# Designing an antibody Fv against a MarR family regulator

The target is a MarR family DNA-binding transcriptional regulator from Pseudomonadaceae: MEAFFFGYQAFTAKADEMLARRGLSRVHQRILFFIARHPGLSVSELLGYLGVSKQALSIPLRQLMEMHLTQSVTAEDDKRKRLLGLTAEGAKLERALRREQVKLLQRAFDESGKHAVDGWLAVNKALSGTGHAAE

The starting Fv, with each chain numbered sequentially: VH: EVKLVESGGGLVKPGGSLKLSCTASGITLELYEISWVRQIPEKRLEWVASIDDGDEIDYPDSVKGRFTISRDNVRNILYLQMSSLRSEDTALYYCARLSSFSYWGQGTLVTVSS VL: DIVMTQAAFSNPVTLGTSASISCRSTKSLLDDDDDEYLYWYLQKPGQSPQLLIYQGSKRFSGVPDRFSSSGSGTDFTLRISRVEAEDVGVYYCAQDYDIEVTFGGGTKLEIK

The two are predicted to dock like this:
């Protein structure tokens, strides 16, 4: 239990520092992540991915737009529909955050060796499969 | 122990095509950013392709549109498909992990000559 | 496109003394989060390059502590104390600040 907790804490630490220096938090990172992976995502679809209320999204999303990290455009086929995207600066930040978390994992993989990495993958696959199969 | 072994180099005429392979052991390639780096005749090193753990692929302008990197995750093999080859593509081609941990193969020689 | 510049030859050194190898980039390699995207490689005769220094000044595992890197931003120096015969080769600086990776032209270490 402690190993999982401290491993996760280490995994998020650098990205949390980068976010905090910009006045941002993990919710902003999650918003940037889903918009990056789904260009043209509607606000409704983003709510679905995040699993949060509209009220919980509105302030963080507005903050990102005010900082020019996200943008929205009116859909061509529905003038009432707003489609989300990252700006160049938003895409740069999202990539930088993800890069730091991946770099930490990869250093841990190298230091631990292939056998340990295979075990870590197997454990995490079992955890995610158990979570999905839970009734 | 990590081992990277390149193969598929050889003599090719200008305008031709060649596919390089990099066979890996001791490392699961899909978990990392892996690159192709070439060393030209004056011993200068040039990065020419990368594919990362999220399947994001990047090339420099010098080869973009002519080279294609790919990875077979089941066989743990990295590929570089080269087309429209030019004499300036003549080099020793390495499969490499660069960043904070560095593994390099021995290289495979590509010679583009009429 | 970030250009990395090195002199082709070091100042010749006597075995057991110190050597210094300089590298200059056209853009600062220090980002807003104080991370530095500078790397040093050694290519010994007939071998593939091997990593010496990563992320500005961190020594790679197994690299002797007589290797160190100093400088910041655009000007960097690799220092080798107590140079040994096995240190002969070409030293490359490299950067991965953005997506593209670029290498310096290499500096050949010369022994008197």
């Amino acid at each position: 239990m402690e190993a999982f907790f401290f491993g996760y804490q280490a995994f998020t630490a650098k990205a949390d520092e980068m976010l905090a220096r910009r006045g941002l938090s993990r919710v902003h990172q999650r918003i940037l992540f889903f918009i990056a992976r789904h260009p043209g995502l509607s606000v409704s679809e983003l709510l679905g991915y995040l699993g949060v209320s509209k009220q919980a999204l509105s302030i963080p999303l507005r903050q990102l737009m005010e900082m020019h990290l996200t943008q929205s455009v009116t859909a061509e086929d529905d003038k009432r529909k707003r489609l989300l995207g990252l700006t160049a600066e938003g895409a740069k930040l999202e990539r930088a955050l993800r890069r730091e978390q991946v770099k930490l994992l990869q250093r841990a993989f190298d230091e631990s060796g292939k056998h340990a990495v295979d075990g870590w993958l197997a454990v995490n696959k079992a955890l995610s499969g158990t979570g999905h199969a839970a009734e | 122990e990590v081992k990277l072994v390149e193969s598929g180099g050889g003599l090719v005429k200008p305008g031709g095509s060649l596919k390089l392979s990099c066979t890996a052991s001791g490392i699961t390639l899909e978990l990392y950013e892996i690159s192709w780096v070439r060393q030209i005749p004056e011993k200068r090193l040039e990065w020419v392709a990368s594919i990362d753990d999220g399947d994001e692929i990047d090339y420099p302008d010098s080869v973009k549109g002519r080279f294609t990197i790919s990875r077979d995750n089941v066989r743990n093999i990295l590929y570089l498909q080269m087309s429209s080859l030019r004499s300036e593509d003549t080099a020793l081609y390495y499969c490499a992990r660069l960043s904070s941990f560095s593994y390099w193969g021995q290289g495979t020689l590509v010679t583009v000559s009429s | 496109d970030i250009v990395m510049t090195q002199a082709a030859f070091s100042n010749p050194v006597t075995l057991g003394t110190s050597a210094s190898i300089s590298c200059r980039s056209t853009k600062s390699l220090l980002d807003d989060d104080d991370d530095e995207y500078l790397y040093w490689y050694l290519q010994k005769p007939g071998q593939s390059p091997q990593l010496l220094i990563y992320q500005g000044s961190k020594r790679f595992s197994g690299v002797p502590d007589r290797f160190s890197s100093s400088g910041s931003g655009t000007d960097f120096t690799l220092r080798i104390s107590r140079v040994e015969a096995e240190d002969v080769g070409v030293y490359y600086c490299a950067q991965d600040y953005d997506i593209e990776v670029t290498f310096g032209g290499g500096t050949k270490l010369e022994i008197k």

Every structure and binding effect here is a computer prediction, not a measurement.

## Trial 1

Problem: The edits are heavy-chain Gly26Glu and Leu31Ile and light-chain Tyr97Gly. Leu31 packs against target Phe109 and Leu121, and its backbone hydrogen-bonds to Gln106. Gly26 grazes target Lys114, and Tyr97 grazes target Arg99. Do these edits compromise recognition?

Solution: Yes, predicted recognition is compromised, so the start remains the template, the best design so far. No reliable pose emerges to explain why.

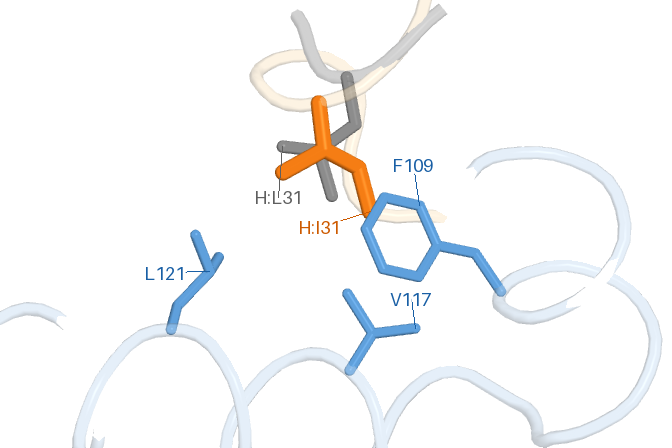
Heavy-chain Leu31Ile, with the old side chain gray, the new one orange, and target Phe109, Val117 and Leu121 blue. In every panel, a dashed line is a polar contact in that particular model; the discussion ignores those that don't recur across predictions.

## Trial 2

Problem: Heavy-chain Asp52Glu and Asp53Leu accompany light-chain Asp35Tyr. Asp52 has no stable contact, Asp53 brushes target Val102 and Gln106, and Asp35 salt-bridges target Lys14 near target Glu100. Is this an upgrade over the template?

Solution: No, it's a predicted downgrade. The modelled complex is too uncertain to reveal a cause.

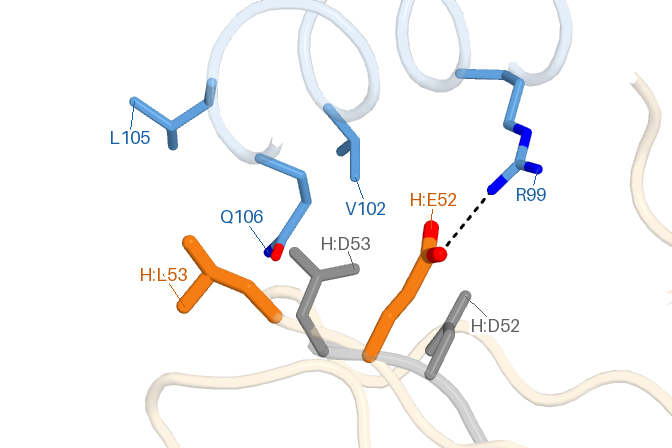
Heavy-chain Asp53Leu and Asp52Glu with target Arg99, Val102 and Gln106.

## Trial 3

Problem: This trial combines heavy-chain Phe101Leu and Tyr103Val with light-chain Asp33Tyr. Phe101 rests against target Arg107 and Asp110, and Tyr103 skims the latter. Asp33 salt-bridges target Arg21 and Arg22 and contacts Lys14 and Met18. Is the set expected to enhance or reduce affinity?

Solution: It is expected to reduce affinity. Lost salt bridges may contribute, but no dependable pose confirms this.

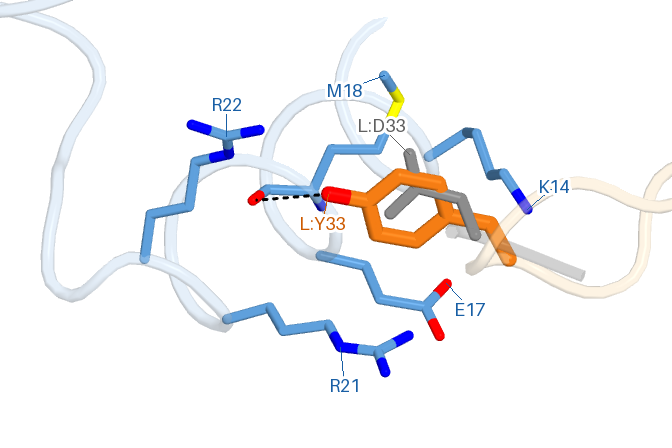
Light-chain Asp33Tyr with target Lys14, Met18, Arg21 and Arg22.

## Trial 4

Problem: Heavy-chain Gly54Tyr and Asp58Phe replace residues without lasting contacts. Light-chain Asp35Asn replaces the acid near target Lys14 and Glu100. Can you tell whether this compromises binding?

Solution: It doesn't; it greatly strengthens predicted binding, and this becomes the template. Tyr54 packs against target Phe33 and Arg98, its backbone bonding to Arg37. Phe58 meets target Arg95, Asn35 hydrogen-bonds to target Glu100, and heavy-chain Asp52 salt-bridges target Arg98. Added packing and relieved repulsion probably share the credit.

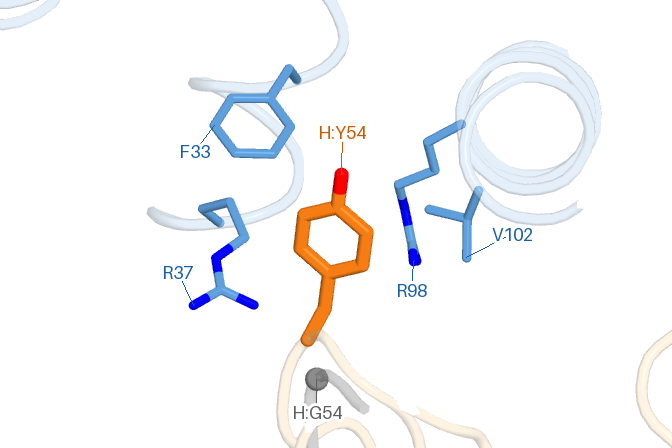
Heavy-chain Gly54Tyr with target Phe33, Arg37 and Arg98.

## Trial 5

Problem: Heavy-chain Tyr54Glu replaces the ring against target Phe33 and Arg98. Light-chain Asp32Gln alters a faint contact with target Arg21 and Arg22, and light-chain Tyr37Glu one with target Glu100 and Lys103. How does this variant stack up against the template?

Solution: Behind it on predicted binding. Glu54 salt-bridges target Arg37 but leaves Phe33. Gln32 engages both arginines, and Glu37 pairs with target Lys103 close to Glu100. Lost aromatic packing and new repulsion may outweigh the added bridges.

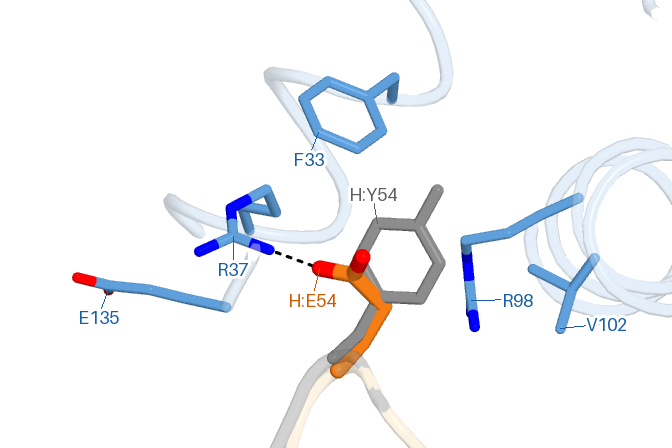
Heavy-chain Tyr54Glu with target Phe33, Arg37 and Arg98.

## Trial 6

Problem: The edits are light-chain Asp34Thr, Tyr97Thr and Asp98Ser. Only Asp98 has a steady contact, a salt bridge to target Lys92. Do they compromise recognition?

Solution: Yes, modelled recognition suffers. Thr97's backbone bonds to target Arg99, while Thr34 and Ser98 make only glancing contacts. Losing the bridge, along with light-chain Asn35's bond to target Glu100, is the likely cost.

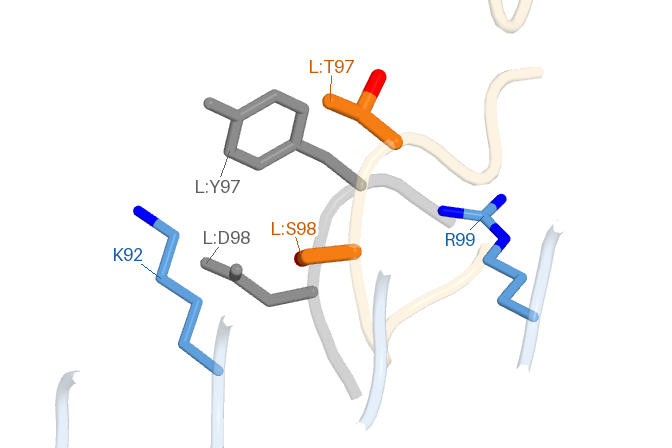
Light-chain Asp98Ser and Tyr97Thr with target Lys92 and Arg99.

## Trial 7

Problem: Heavy-chain Leu31Val and Ser100Glu join light-chain Tyr37His. Leu31 contacts target Gln106, Phe109 and Leu121, Ser100 has no regular partner, and Tyr37 brushes target Glu100 and Lys103. Is this an upgrade?

Solution: Yes, it's a predicted upgrade and the new template. Val31 keeps leucine's contacts and adds target Val117, heavy-chain Glu100 grazes target Lys103, and His37 disengages. Heavy-chain Thr28 gains hydrogen bonds to target Lys114 and Asp118, suggesting that the smaller valine lets its loop settle closer.

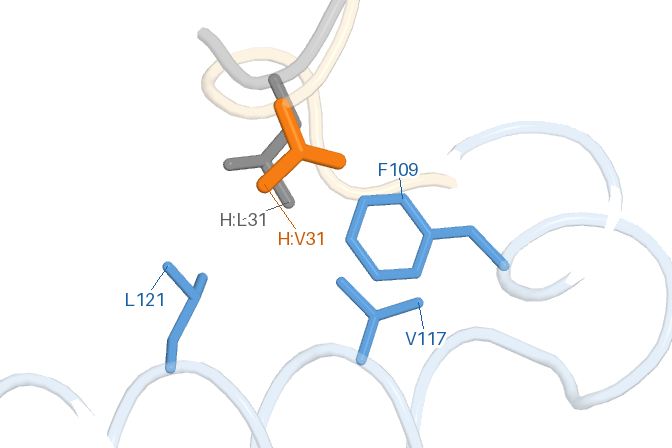
Heavy-chain Leu31Val with target Phe109, Val117 and Leu121.

## Trial 8

Problem: Heavy-chain Ile27Glu and Glu30Asp come with light-chain Tyr97Phe. Ile27 skims target Lys114, Glu30 leans on target Leu121, and Tyr97 skims target Lys92. Is affinity expected to rise or fall?

Solution: It is expected to fall sharply. Glu27 sits near target Asp110, Asp30 loses contact, and Phe97 changes little. Heavy-chain Thr28 and Val31 lose their hydrogen bonds, so repulsion and a shorter reach may unseat the loop.

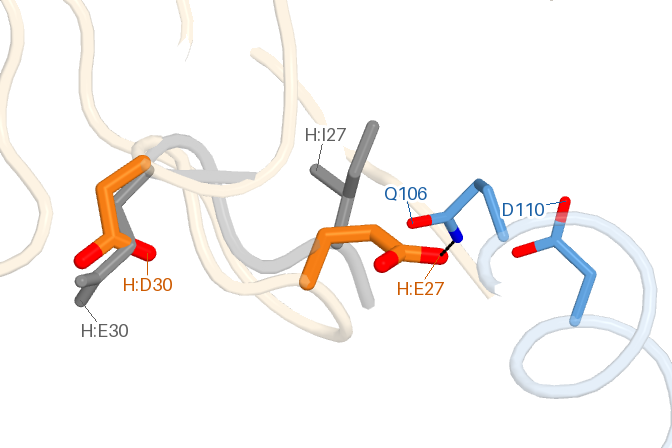
Heavy-chain Glu30Asp and Ile27Glu with target Gln106 and Asp110, the old binder overlaid on the new pose.

## Trial 9

Problem: The edits are heavy-chain Glu33Asp, Phe58Asp and Leu98Gly. Glu33 lightly touches target Arg99 and Gln106; the other two hold no stable contact in this template. Can you tell whether binding is compromised?

Solution: It isn't; predicted binding strengthens, and all three carry forward. Asp33 hydrogen-bonds to target Gln106 through backbone and side chain, and the restored Asp58 salt-bridges target Arg95. Gly98 only brushes target Gln106, but the backbone of heavy-chain Ser99 now bonds to it. Smaller residues plausibly fit better around this glutamine.

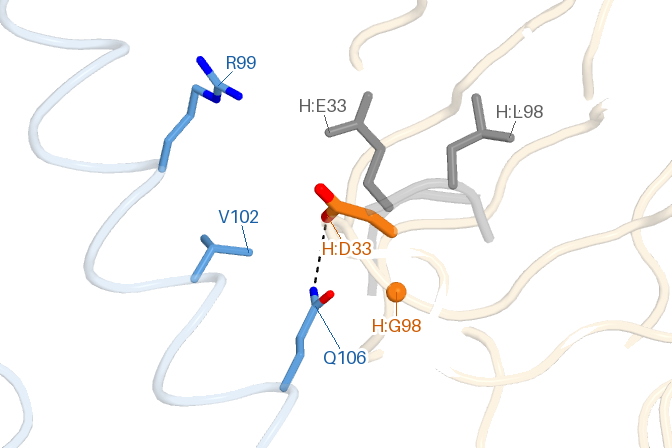
Heavy-chain Glu33Asp and Leu98Gly with target Arg99, Val102 and Gln106.

## Trial 10

Problem: Heavy-chain Asp53Glu and Ser102Gly accompany light-chain Ile99Arg. Asp53 grazes target Val102 and Gln106, Ser102 hydrogen-bonds to target Asp110, and Ile99 lies against target Arg95. How does this variant stack up?

Solution: Behind the template in predicted binding. Glu53 packs against target Val102, but Gly102 loses serine's bond and light-chain Arg99 puts positive charge beside target Arg95. Those costs probably exceed the packing gain.

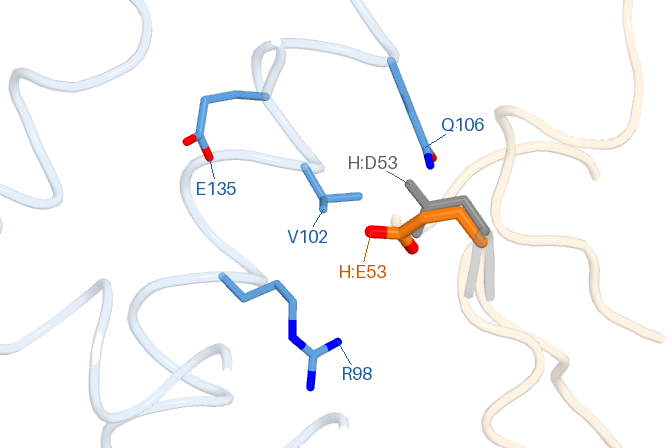
Heavy-chain Asp53Glu with target Arg98, Val102 and Gln106.

## Trial 11

Problem: The edits are heavy-chain Thr28Gln, Asp33Tyr and Arg97His. Thr28 bonds to target Lys114 and Asp118, Asp33 grips target Gln106, and Arg97 salt-bridges target Asp110. Do they compromise recognition?

Solution: Yes, predicted recognition is severely compromised. Gln28 and Tyr33 make only marginal contacts, and His97 offers a hydrogen bond in place of the bridge. The bulkier residues at 28 and 33 seem unable to reproduce the short polar links.

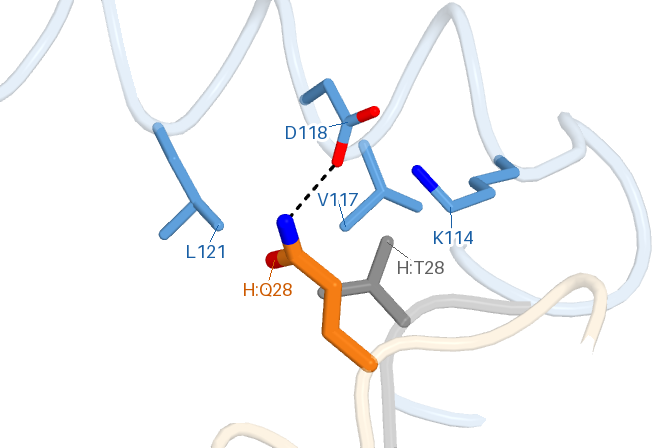
Heavy-chain Thr28Gln with target Lys114, Asp118 and Leu121.

## Trial 12

Problem: This trial makes heavy-chain Val31Leu, Tyr54Phe and Glu100Ser. Val31 contacts target Gln106, Phe109, Val117 and Leu121. Tyr54 covers target Phe33, Arg37 and Arg98, while heavy-chain Glu100 now touches target Lys103 and salt-bridges Arg107. Is this an upgrade?

Solution: No, it's a large predicted downgrade. Leu31 loses target Val117 and the Gln106 bond, Ser100 disengages, and heavy-chain Thr28 loses its bonds. Phe54 preserves the ring's packing, making the two reversions the likelier causes.

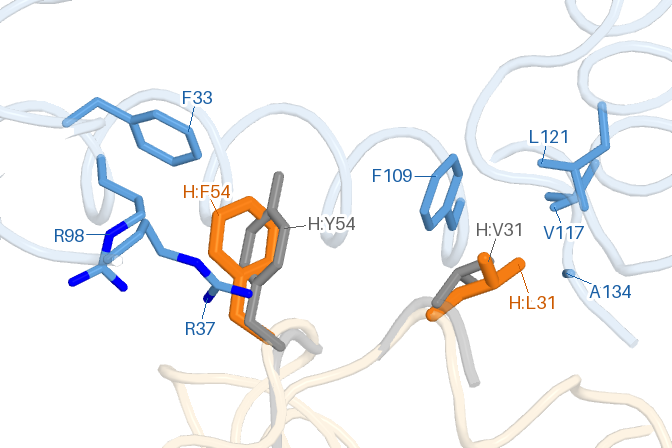
Heavy-chain Val31Leu and Tyr54Phe with target Phe33, Arg98, Phe109 and Val117.

## Trial 13

Problem: Heavy-chain Tyr32Trp and Glu100Lys join light-chain Asp33Tyr. Tyr32 packs against target Gln106 and Phe109 and hydrogen-bonds to Asp110. The replaced acids salt-bridge target Arg107 and Arg22, respectively. Is the set expected to enhance or reduce affinity?

Solution: It is expected to reduce affinity greatly. Trp32 packs without hydrogen bonds, and Lys100 finds no partner. Tyr33 reaches target Met18, Leu93 and Ala96 and hydrogen-bonds to Arg22. Extra packing apparently cannot replace the lost polar contacts.

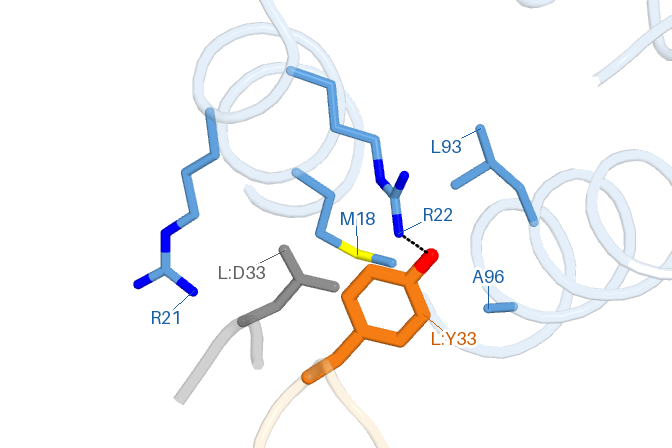
Light-chain Asp33Tyr with target Met18, Arg22, Leu93 and Ala96.

## Trial 14

Problem: Heavy-chain Tyr32Gly and Glu56Tyr come with light-chain Phe60Ile. Tyr32 holds target Gln106, Phe109 and Asp110, Glu56 salt-bridges target Arg37 and Arg98, and Phe60 rests on target Asp110. How does this variant stack up?

Solution: Behind the template on computed binding. Gly32 keeps only faint contacts, Ile60 disengages, and Tyr56 touches both arginines without pairing charges. The missing rings and bridges probably all matter.

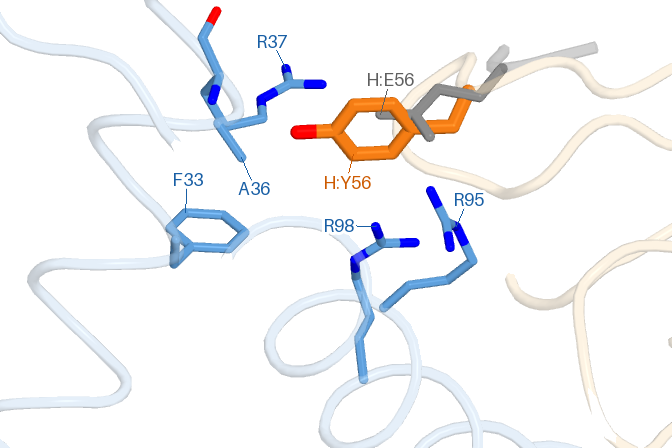
Heavy-chain Glu56Tyr with target Phe33, Arg37 and Arg98.

## The final design

The best design comes from trial 9, builds on trials 4 and 7, and is predicted to bind far better than the start. It carries heavy-chain Leu31Val, Glu33Asp, Gly54Tyr, Leu98Gly and Ser100Glu, plus light-chain Asp35Asn and Tyr37His.

Its sequence: VH: EVKLVESGGGLVKPGGSLKLSCTASGITLEVYDISWVRQIPEKRLEWVASIDDYDEIDYPDSVKGRFTISRDNVRNILYLQMSSLRSEDTALYYCARGSEFSYWGQGTLVTVSS VL: DIVMTQAAFSNPVTLGTSASISCRSTKSLLDDDDNEHLYWYLQKPGQSPQLLIYQGSKRFSGVPDRFSSSGSGTDFTLRISRVEAEDVGVYYCAQDYDIEVTFGGGTKLEIK

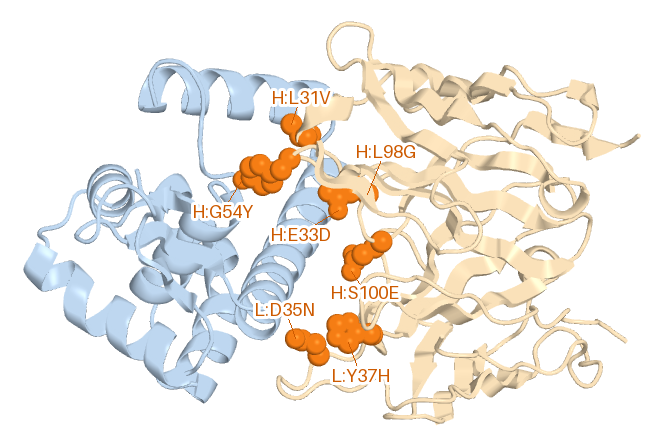
The final complex, with the target pale blue, the binder pale orange, and side chains that differ from the start as orange spheres.

## What this target wants

Because edits come in groups, single-position preferences are inferences. The predictions favor a closely seated first heavy-chain loop: short, polar Thr28 at target Lys114 and Asp118, compact Val31 on the hydrophobic patch around target Val117, Tyr32 bonding to target Asp110, and Asp33 at target Gln106. Every large predicted loss breaks bonds made by Thr28 and Val31.

They also favor an aromatic ring at heavy-chain 54 against target Phe33, and acids facing the target's arginines at heavy-chain 52, 56, 58 and 100 and light-chain 33. The target's own acids suit basic or neutral polar partners: heavy-chain Arg97 and Ser102 for Asp110, and light-chain Asn35 for Glu100.

The predictions disfavor enlarging the first heavy-chain loop's contact residues, trading well-placed salt bridges for packing, and setting like charges beside target Arg95, Glu100 or Asp110.